A tyrosine on a loop of the target lay at the heart of this site, met by both CDR1 and CDR3 of a 118-residue nanobody. The target was an intradiol ring-cleavage dioxygenase domain-containing protein from Pseudomonadota, possibly a single domain of it.

Target sequence: MSGSVVNILNQSGVVRSDIRTSIGAYSGTATGVKLDLTITVVDKSLGCQPVSGYAVYIWHCTANGNYSLYSSGYTTQNYLRGVQVTDANGKVTFTTIFPGCYNGRMPHIHVEVFAGLSTATTHANAVKTTQFAFDRSVCQTLYTTSSLYGSSSTALAGITFASDNVFNDDTAAELAASTVAISGDASSGYTGTVTLTIA

Starting nanobody: EVQLVESGGGLVQPGGSLTLSCAASGFTNGFDWMAWYRQAPGKKRELVAGIEIGGRKNYMDSVKGRFTISRDNAKNSVYLQMNSLRAEDTAVYYCAAAPAPVSLYRYWGQGTLVTVSS

All structures and binding outcomes here were computed, not measured. Numbering runs sequentially along each chain and follows no antibody scheme.

That tyrosine, target Tyr70, initially hydrogen-bonded to binder Trp33 and lay against binder Pro101 and Val102. CDR3 also reached the target's strands, while binder Asp32 formed a salt bridge with target Arg105. Each candidate was made from the best design up to that point, called the parent sequence.

Glycine in place of Asn29, asparagine in place of Arg56 and valine in place of Pro99 made the nanobody a far worse predicted binder. No reliable pose emerged. In CDR2, Arg56 had hydrogen-bonded to target Asn66 and the backbone of Gly65, which a shorter asparagine might not reach, though the other mutations could also have mattered.

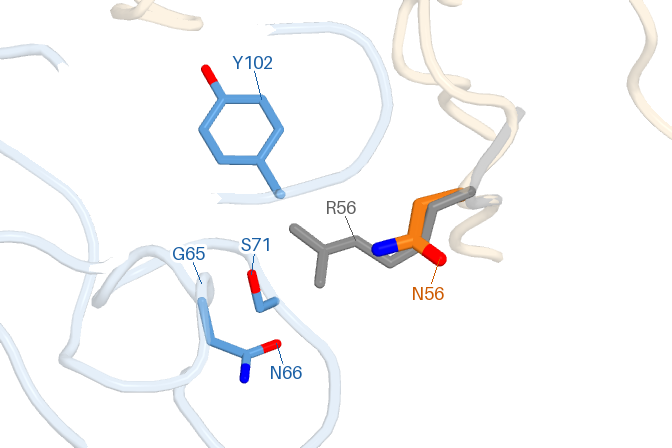
Asparagine (orange) in place of Arg56 (gray), laid onto the earlier pose, with target Gly65 and Asn66 in blue. These views use one predicted model apiece and draw its polar contacts as dashes; the description keeps to bonds found in a majority of the models.

With glutamate in place of Gly50, arginine in place of Tyr105 and isoleucine in place of Arg106, predicted binding was far weaker than for the parent sequence. Binder Tyr105 had rested on target His123, and binder Arg106 on target Val5. This candidate changed both and put a charge near target Tyr70, but its placement was too uncertain to separate the effects.

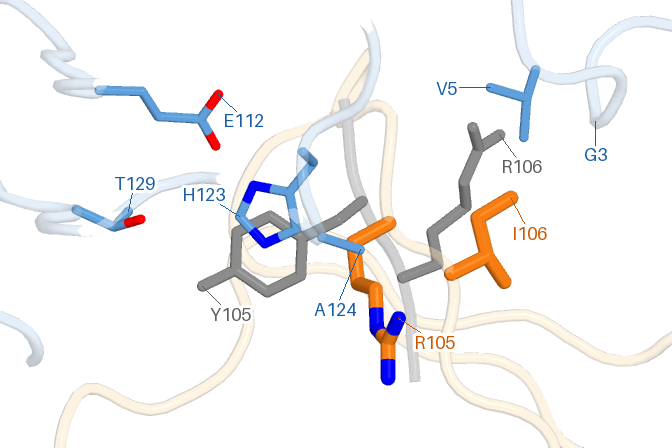
Arginine in place of Tyr105 and isoleucine in place of Arg106, with target Val5, Glu112 and His123.

Versus the parent sequence, a candidate with phenylalanine in place of Val102 was predicted to bind better. The CDR3 valine had touched target Tyr67, Tyr70 and Arg81, whereas the ring lay against Leu69 and Tyr70. Binder Leu104 and Tyr105 also gained contact with target Glu112, so the benefit may have come from how the whole loop settled. The mutation was carried forward.

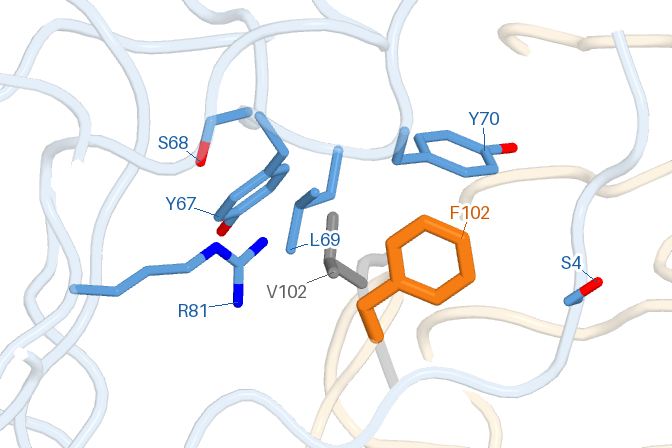
Phenylalanine in place of Val102, with target Tyr67, Leu69, Tyr70 and Arg81.

The mutant with asparagine in place of Tyr107 was expected to bind less avidly than the parent sequence. The tyrosine had only grazed target His123, and asparagine made no lasting contact. However, binder Leu104 traded target Glu112 and Phe114 for Asn7, and binder Tyr105 also left Glu112, suggesting that Tyr107 helped position its CDR3 neighbours.

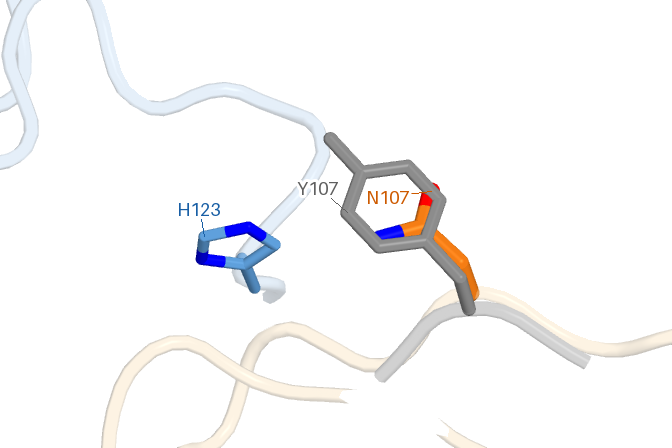
Asparagine in place of Tyr107, with target His123.

Swapped into the parent sequence, lysine in place of Gly54, valine in place of Leu104 and tryptophan in place of Tyr107 severely impaired predicted binding. Binder Leu104 had nestled among target Leu9, Tyr57, Glu112 and Phe114. Valine may have been too short for that largely hydrophobic patch, but with no dependable complex and other changes present, the cause stayed open.

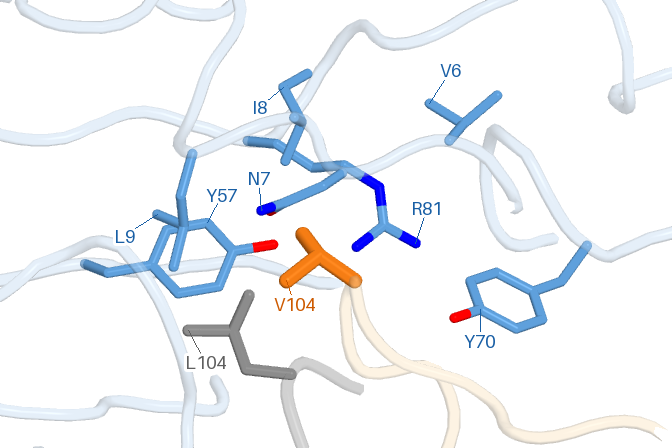
Valine in place of Leu104, with target Val6, Leu9 and Tyr57.

Between the parent sequence and the variant with phenylalanine in place of Tyr105, neither was the better predicted binder. The ring stayed against target His123, lost its packing with target Glu112 and Thr129, and gave way to a backbone hydrogen bond at Glu112. Binder Leu104 picked up target Asn7. The hydroxyl seemed dispensable, but the parent sequence was retained.

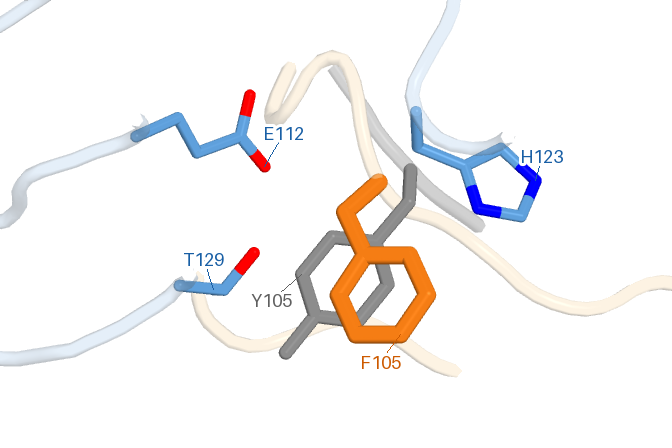
Phenylalanine in place of Tyr105, with target Glu112, His123 and Thr129.

Glycine in place of Asn29, tyrosine in place of Ala100 and proline in place of Phe102 made modelled binding far worse. The candidate could not be placed with confidence. Tyrosine may have crowded target His110, where alanine had sat, while proline removed the ring beside target Leu69 and Tyr70 and could have distorted CDR3.

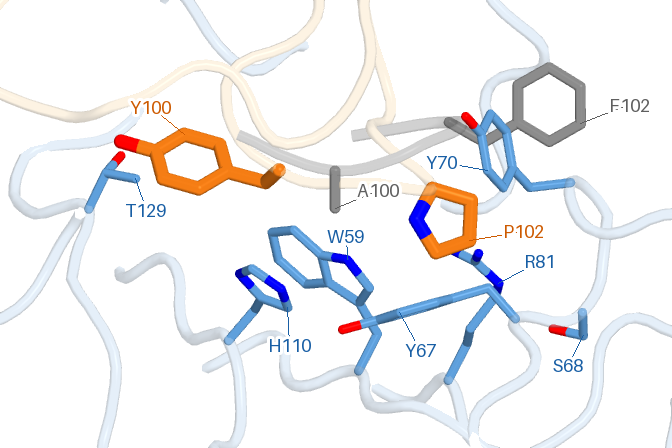
Proline in place of Phe102 and tyrosine in place of Ala100, with target Trp59, Tyr70 and His110.

With isoleucine in place of Arg56, lysine in place of Arg106 and asparagine in place of Tyr107, computed binding was far weaker than for the parent sequence. No clear pose formed. Isoleucine's side chain could not supply the hydrogen bonds to target Gly65 and Asn66, and binder Asn107 had already been unfavorable alone, so the loss was plausibly shared.

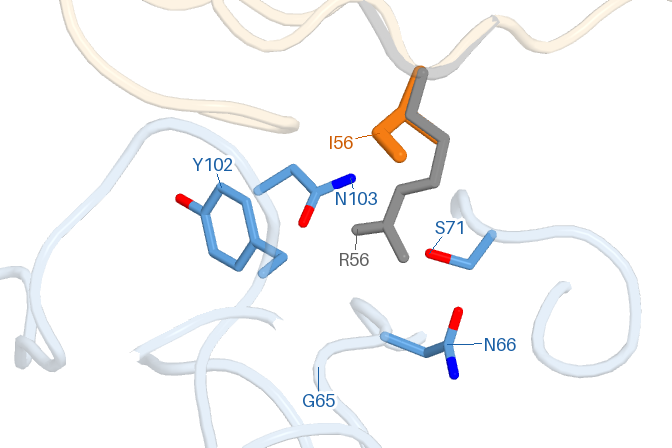
Isoleucine in place of Arg56, laid onto the earlier pose, with target Gly65, Asn66 and Tyr102.

Versus the parent sequence, a candidate with tyrosine in place of Ile53, methionine in place of Ala100 and asparagine in place of Tyr105 was predicted to bind far worse. Binder Ile53 had fitted against target Gly104, Arg105 and Asn165, the alanine against target His110, and the tyrosine against target His123. Added bulk at the first two sites or the missing ring at the third could explain why no pose held.

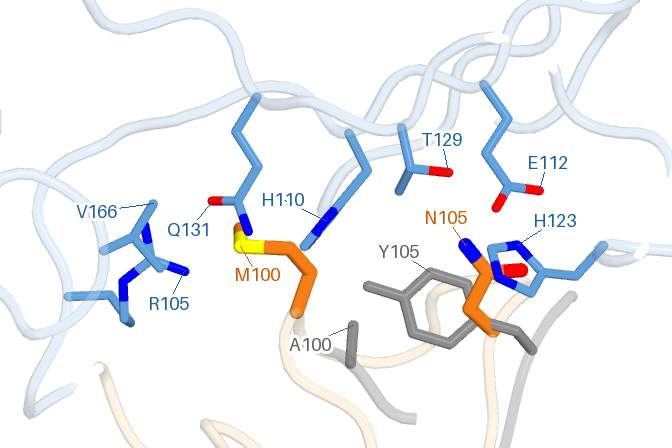
Asparagine in place of Tyr105 and methionine in place of Ala100, laid onto the earlier pose, with target His110 and His123.

The mutant with methionine in place of Ile51, leucine in place of Phe102 and lysine in place of Ser103 was expected to bind far less avidly than the parent sequence. Its pose was unresolved. Binder Ile51 had only skimmed target Tyr70, and binder Ser103 target Trp59. A long, charged lysine might have fitted poorly there, and leucine replaced the ring against target Leu69 and Tyr70, but neither effect was isolated.

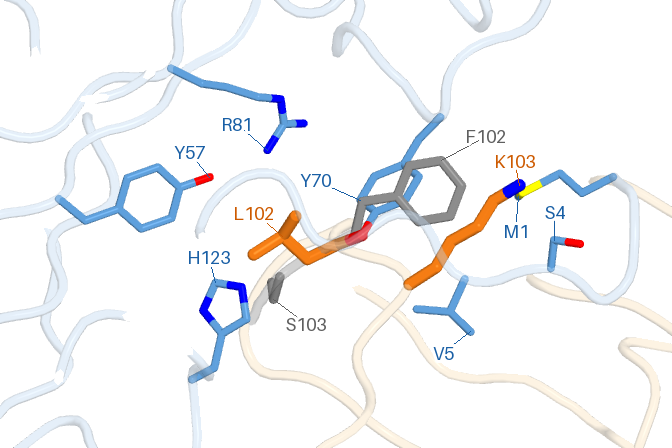
Leucine in place of Phe102 and lysine in place of Ser103, with target Tyr57, Tyr70 and Arg81.

Swapped into the parent sequence, aspartate in place of Asn58 sharply impaired predicted binding. This CDR2 asparagine had leaned on target Tyr70 and hydrogen-bonded to its backbone, and the mutant gave no trustworthy complex. Aspartate has nearly the same shape, so the likely cause was the lost amide donor or the new negative charge.

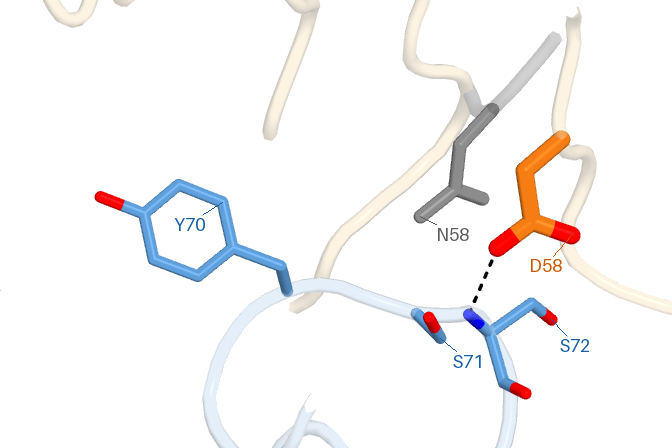
Aspartate in place of Asn58, with target Tyr70, Ser71 and Ser72.

Between the parent sequence and a variant with leucine in place of Asp32, isoleucine in place of Glu52 and asparagine in place of Arg56, the better predicted binder was by far the parent. The variant found no settled position. It lacked both the acid that had paired with target Arg105 and the arginine that had reached target Gly65 and Asn66, and either loss could have contributed.

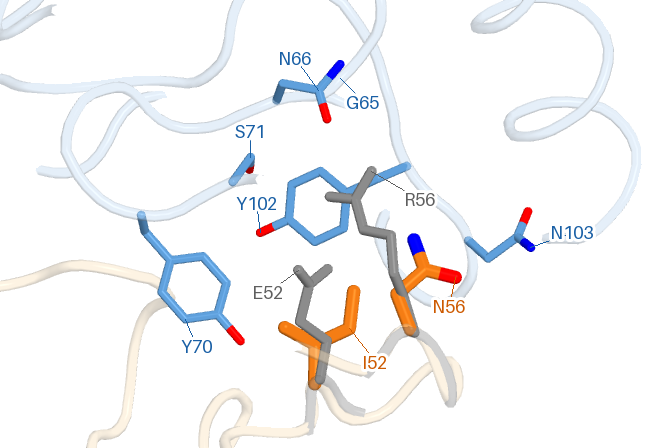
Asparagine in place of Arg56 and isoleucine in place of Glu52, laid onto the earlier pose, with target Asn66, Tyr70 and Tyr102.

Asparagine in place of Gly30, valine in place of Phe102 and alanine in place of Arg106 made predicted binding far better, and this candidate became the parent sequence. The restored valine touched target Val6, Leu69, Tyr70 and Arg81, with a backbone hydrogen bond to Arg81. Neither residue at binder position 30 held a steady contact, and binder Ala106 only brushed target Val5. Binder Asp32 gained target Asn165, while CDR3 lost some packing on target Glu112, Phe114 and Thr129. Since phenylalanine had earlier beaten valine, the other mutations probably mattered, though the contacts did not show how.

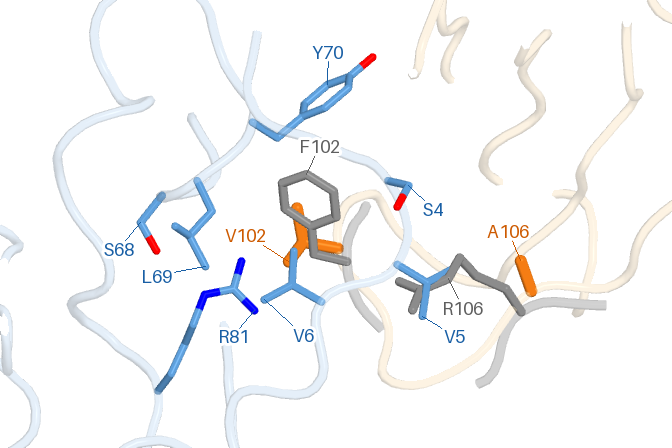
Valine in place of Phe102 and alanine in place of Arg106, with target Val5, Val6, Tyr70 and Arg81.

With glutamate in place of Ala100, modelled binding was far weaker than for the parent sequence. Glutamate kept the contact with target His110 and added Trp59, but binder Asp32 lost its packing on target Asn165, as did binder Leu104 on target Glu112. A larger, charged group was probably costly to bury against these strands.

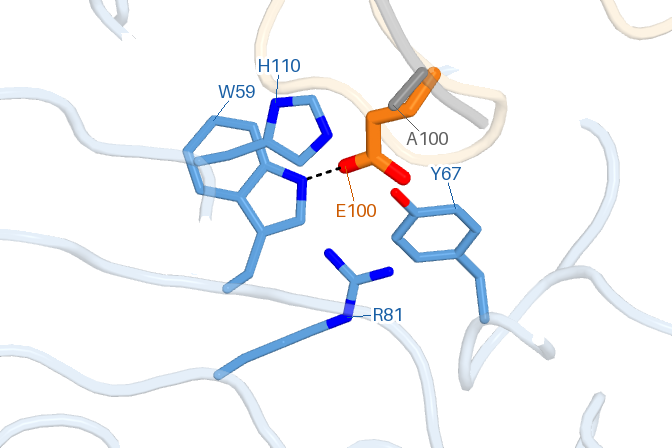
Glutamate in place of Ala100, with target Trp59 and His110.

Versus the parent sequence, a candidate with aspartate in place of Gly54 was predicted to bind far worse. It had no convincing pose. The glycine's faint contact with target Asn103 and Gly104 explained little, but CDR2 may have needed its backbone freedom or lacked room for a charged side chain.

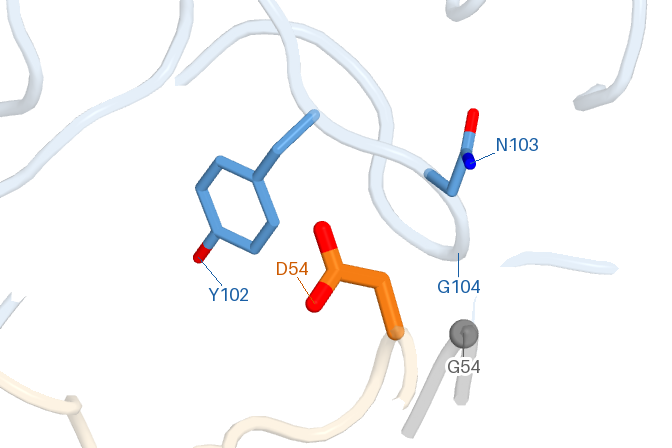
Aspartate in place of Gly54, with target Tyr102, Asn103 and Gly104.

The mutant with glycine in place of Tyr105 was expected to bind far less avidly than the parent sequence. The ring against target His123 was gone, and the complex became uncertain. Given that phenylalanine had been tolerated, the ring seemed to be what counted, although glycine could also have loosened CDR3.

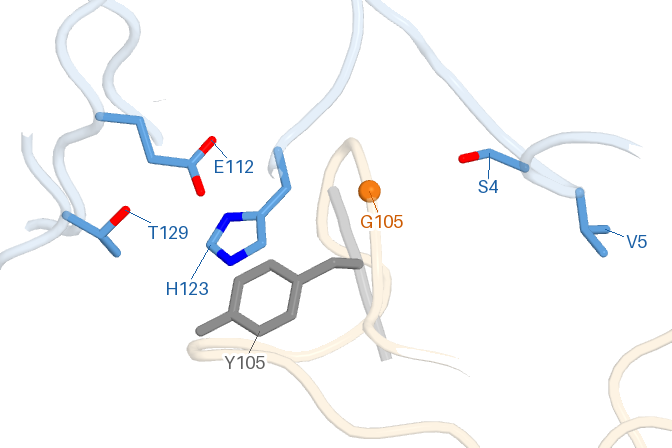
Glycine in place of Tyr105, with target Glu112, His123 and Thr129.

Swapped into the parent sequence, arginine in place of Ala100, phenylalanine in place of Val102 and leucine in place of Tyr105 greatly impaired computed binding. The nanobody adopted a different pose. Arginine left target His110 for Trp59, Thr129 and a salt bridge with Glu112, while leucine left target His123 for Leu9 and Thr122. Phenylalanine met target Tyr67 and Tyr70, keeping the backbone bond to Arg81. The new contacts apparently did not make up for the rearrangement.

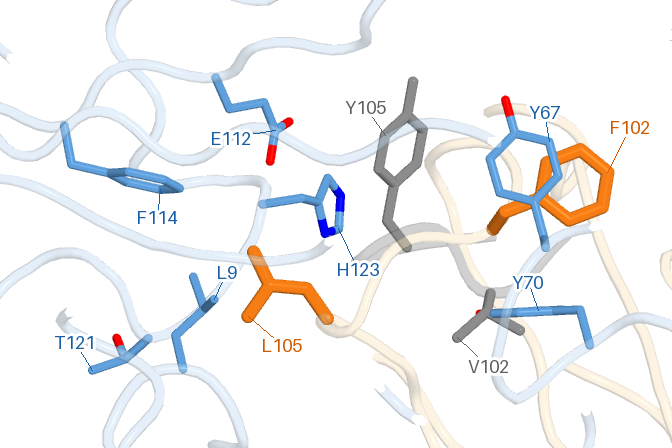
Phenylalanine in place of Val102 and leucine in place of Tyr105, with target Leu9, Tyr67, Tyr70 and His123.

Between the parent sequence and a variant with glycine in place of Asn29, arginine in place of Asn30 and phenylalanine in place of Val102, the parent was much the better predicted binder. The variant could not be reliably positioned. Binder Asn29 had lightly touched target Asn165 and Val166, and binder Asn30 had no stable partner, so a changed CDR1 shape or a poorer fit at position 102 remained only guesses.

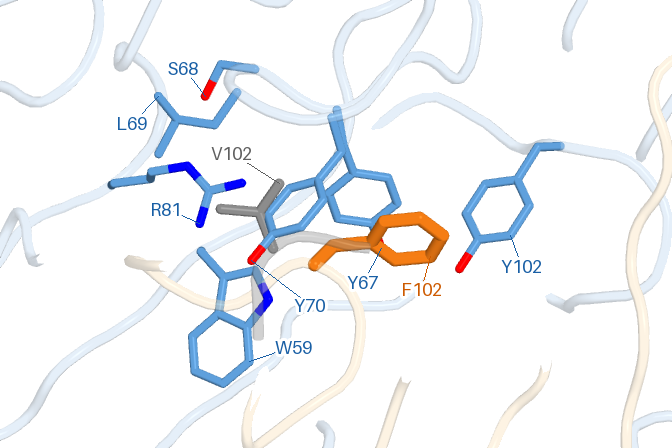
Phenylalanine in place of Val102, with target Leu69, Tyr70 and Arg81.

The best design overall was the candidate that brought in Asn30 and Ala106 and restored Val102. It was predicted, with a confident interface, to bind far better than the start, from which it differed only at positions 30 and 106. Neither mutation was tested alone.

Final nanobody: EVQLVESGGGLVQPGGSLTLSCAASGFTNNFDWMAWYRQAPGKKRELVAGIEIGGRKNYMDSVKGRFTISRDNAKNSVYLQMNSLRAEDTAVYYCAAAPAPVSLYAYWGQGTLVTVSS

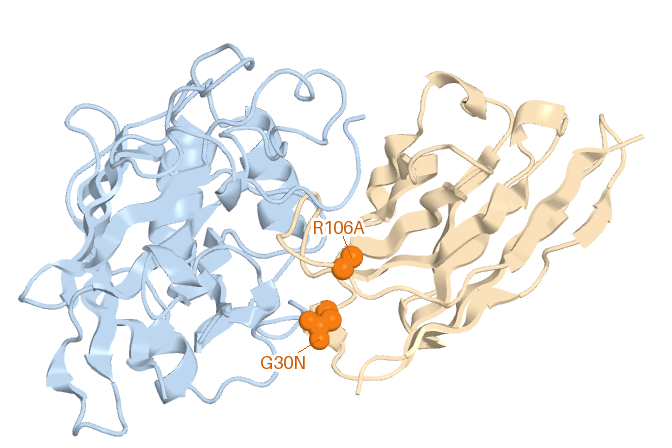
The whole final complex, with the target pale blue, the binder pale orange and the side chains that differ from the start as orange spheres.

The predictions favored a binder that surrounded target Tyr70 with Trp33, Leu47, Pro101, a neutral amide at 58 and a hydrophobic residue at 102. Phenylalanine did better at 102 in the starting background, but the best design had valine, along with Asn30 and Ala106. Elsewhere in CDR3, they favored a small Ala100 against target His110, an aromatic ring at 105 against target His123, and tyrosine over asparagine at 107. The best design also kept binder Asp32 and Ile53 at target Arg105, binder Arg56 at target Gly65 and Asn66, and binder Leu104 at target Leu9 and Tyr57, though these positions were only mutated in combinations. The clearest things to avoid, by these predictions, were acidic side chains at binder positions 54, 58 and 100, and glycine at 105.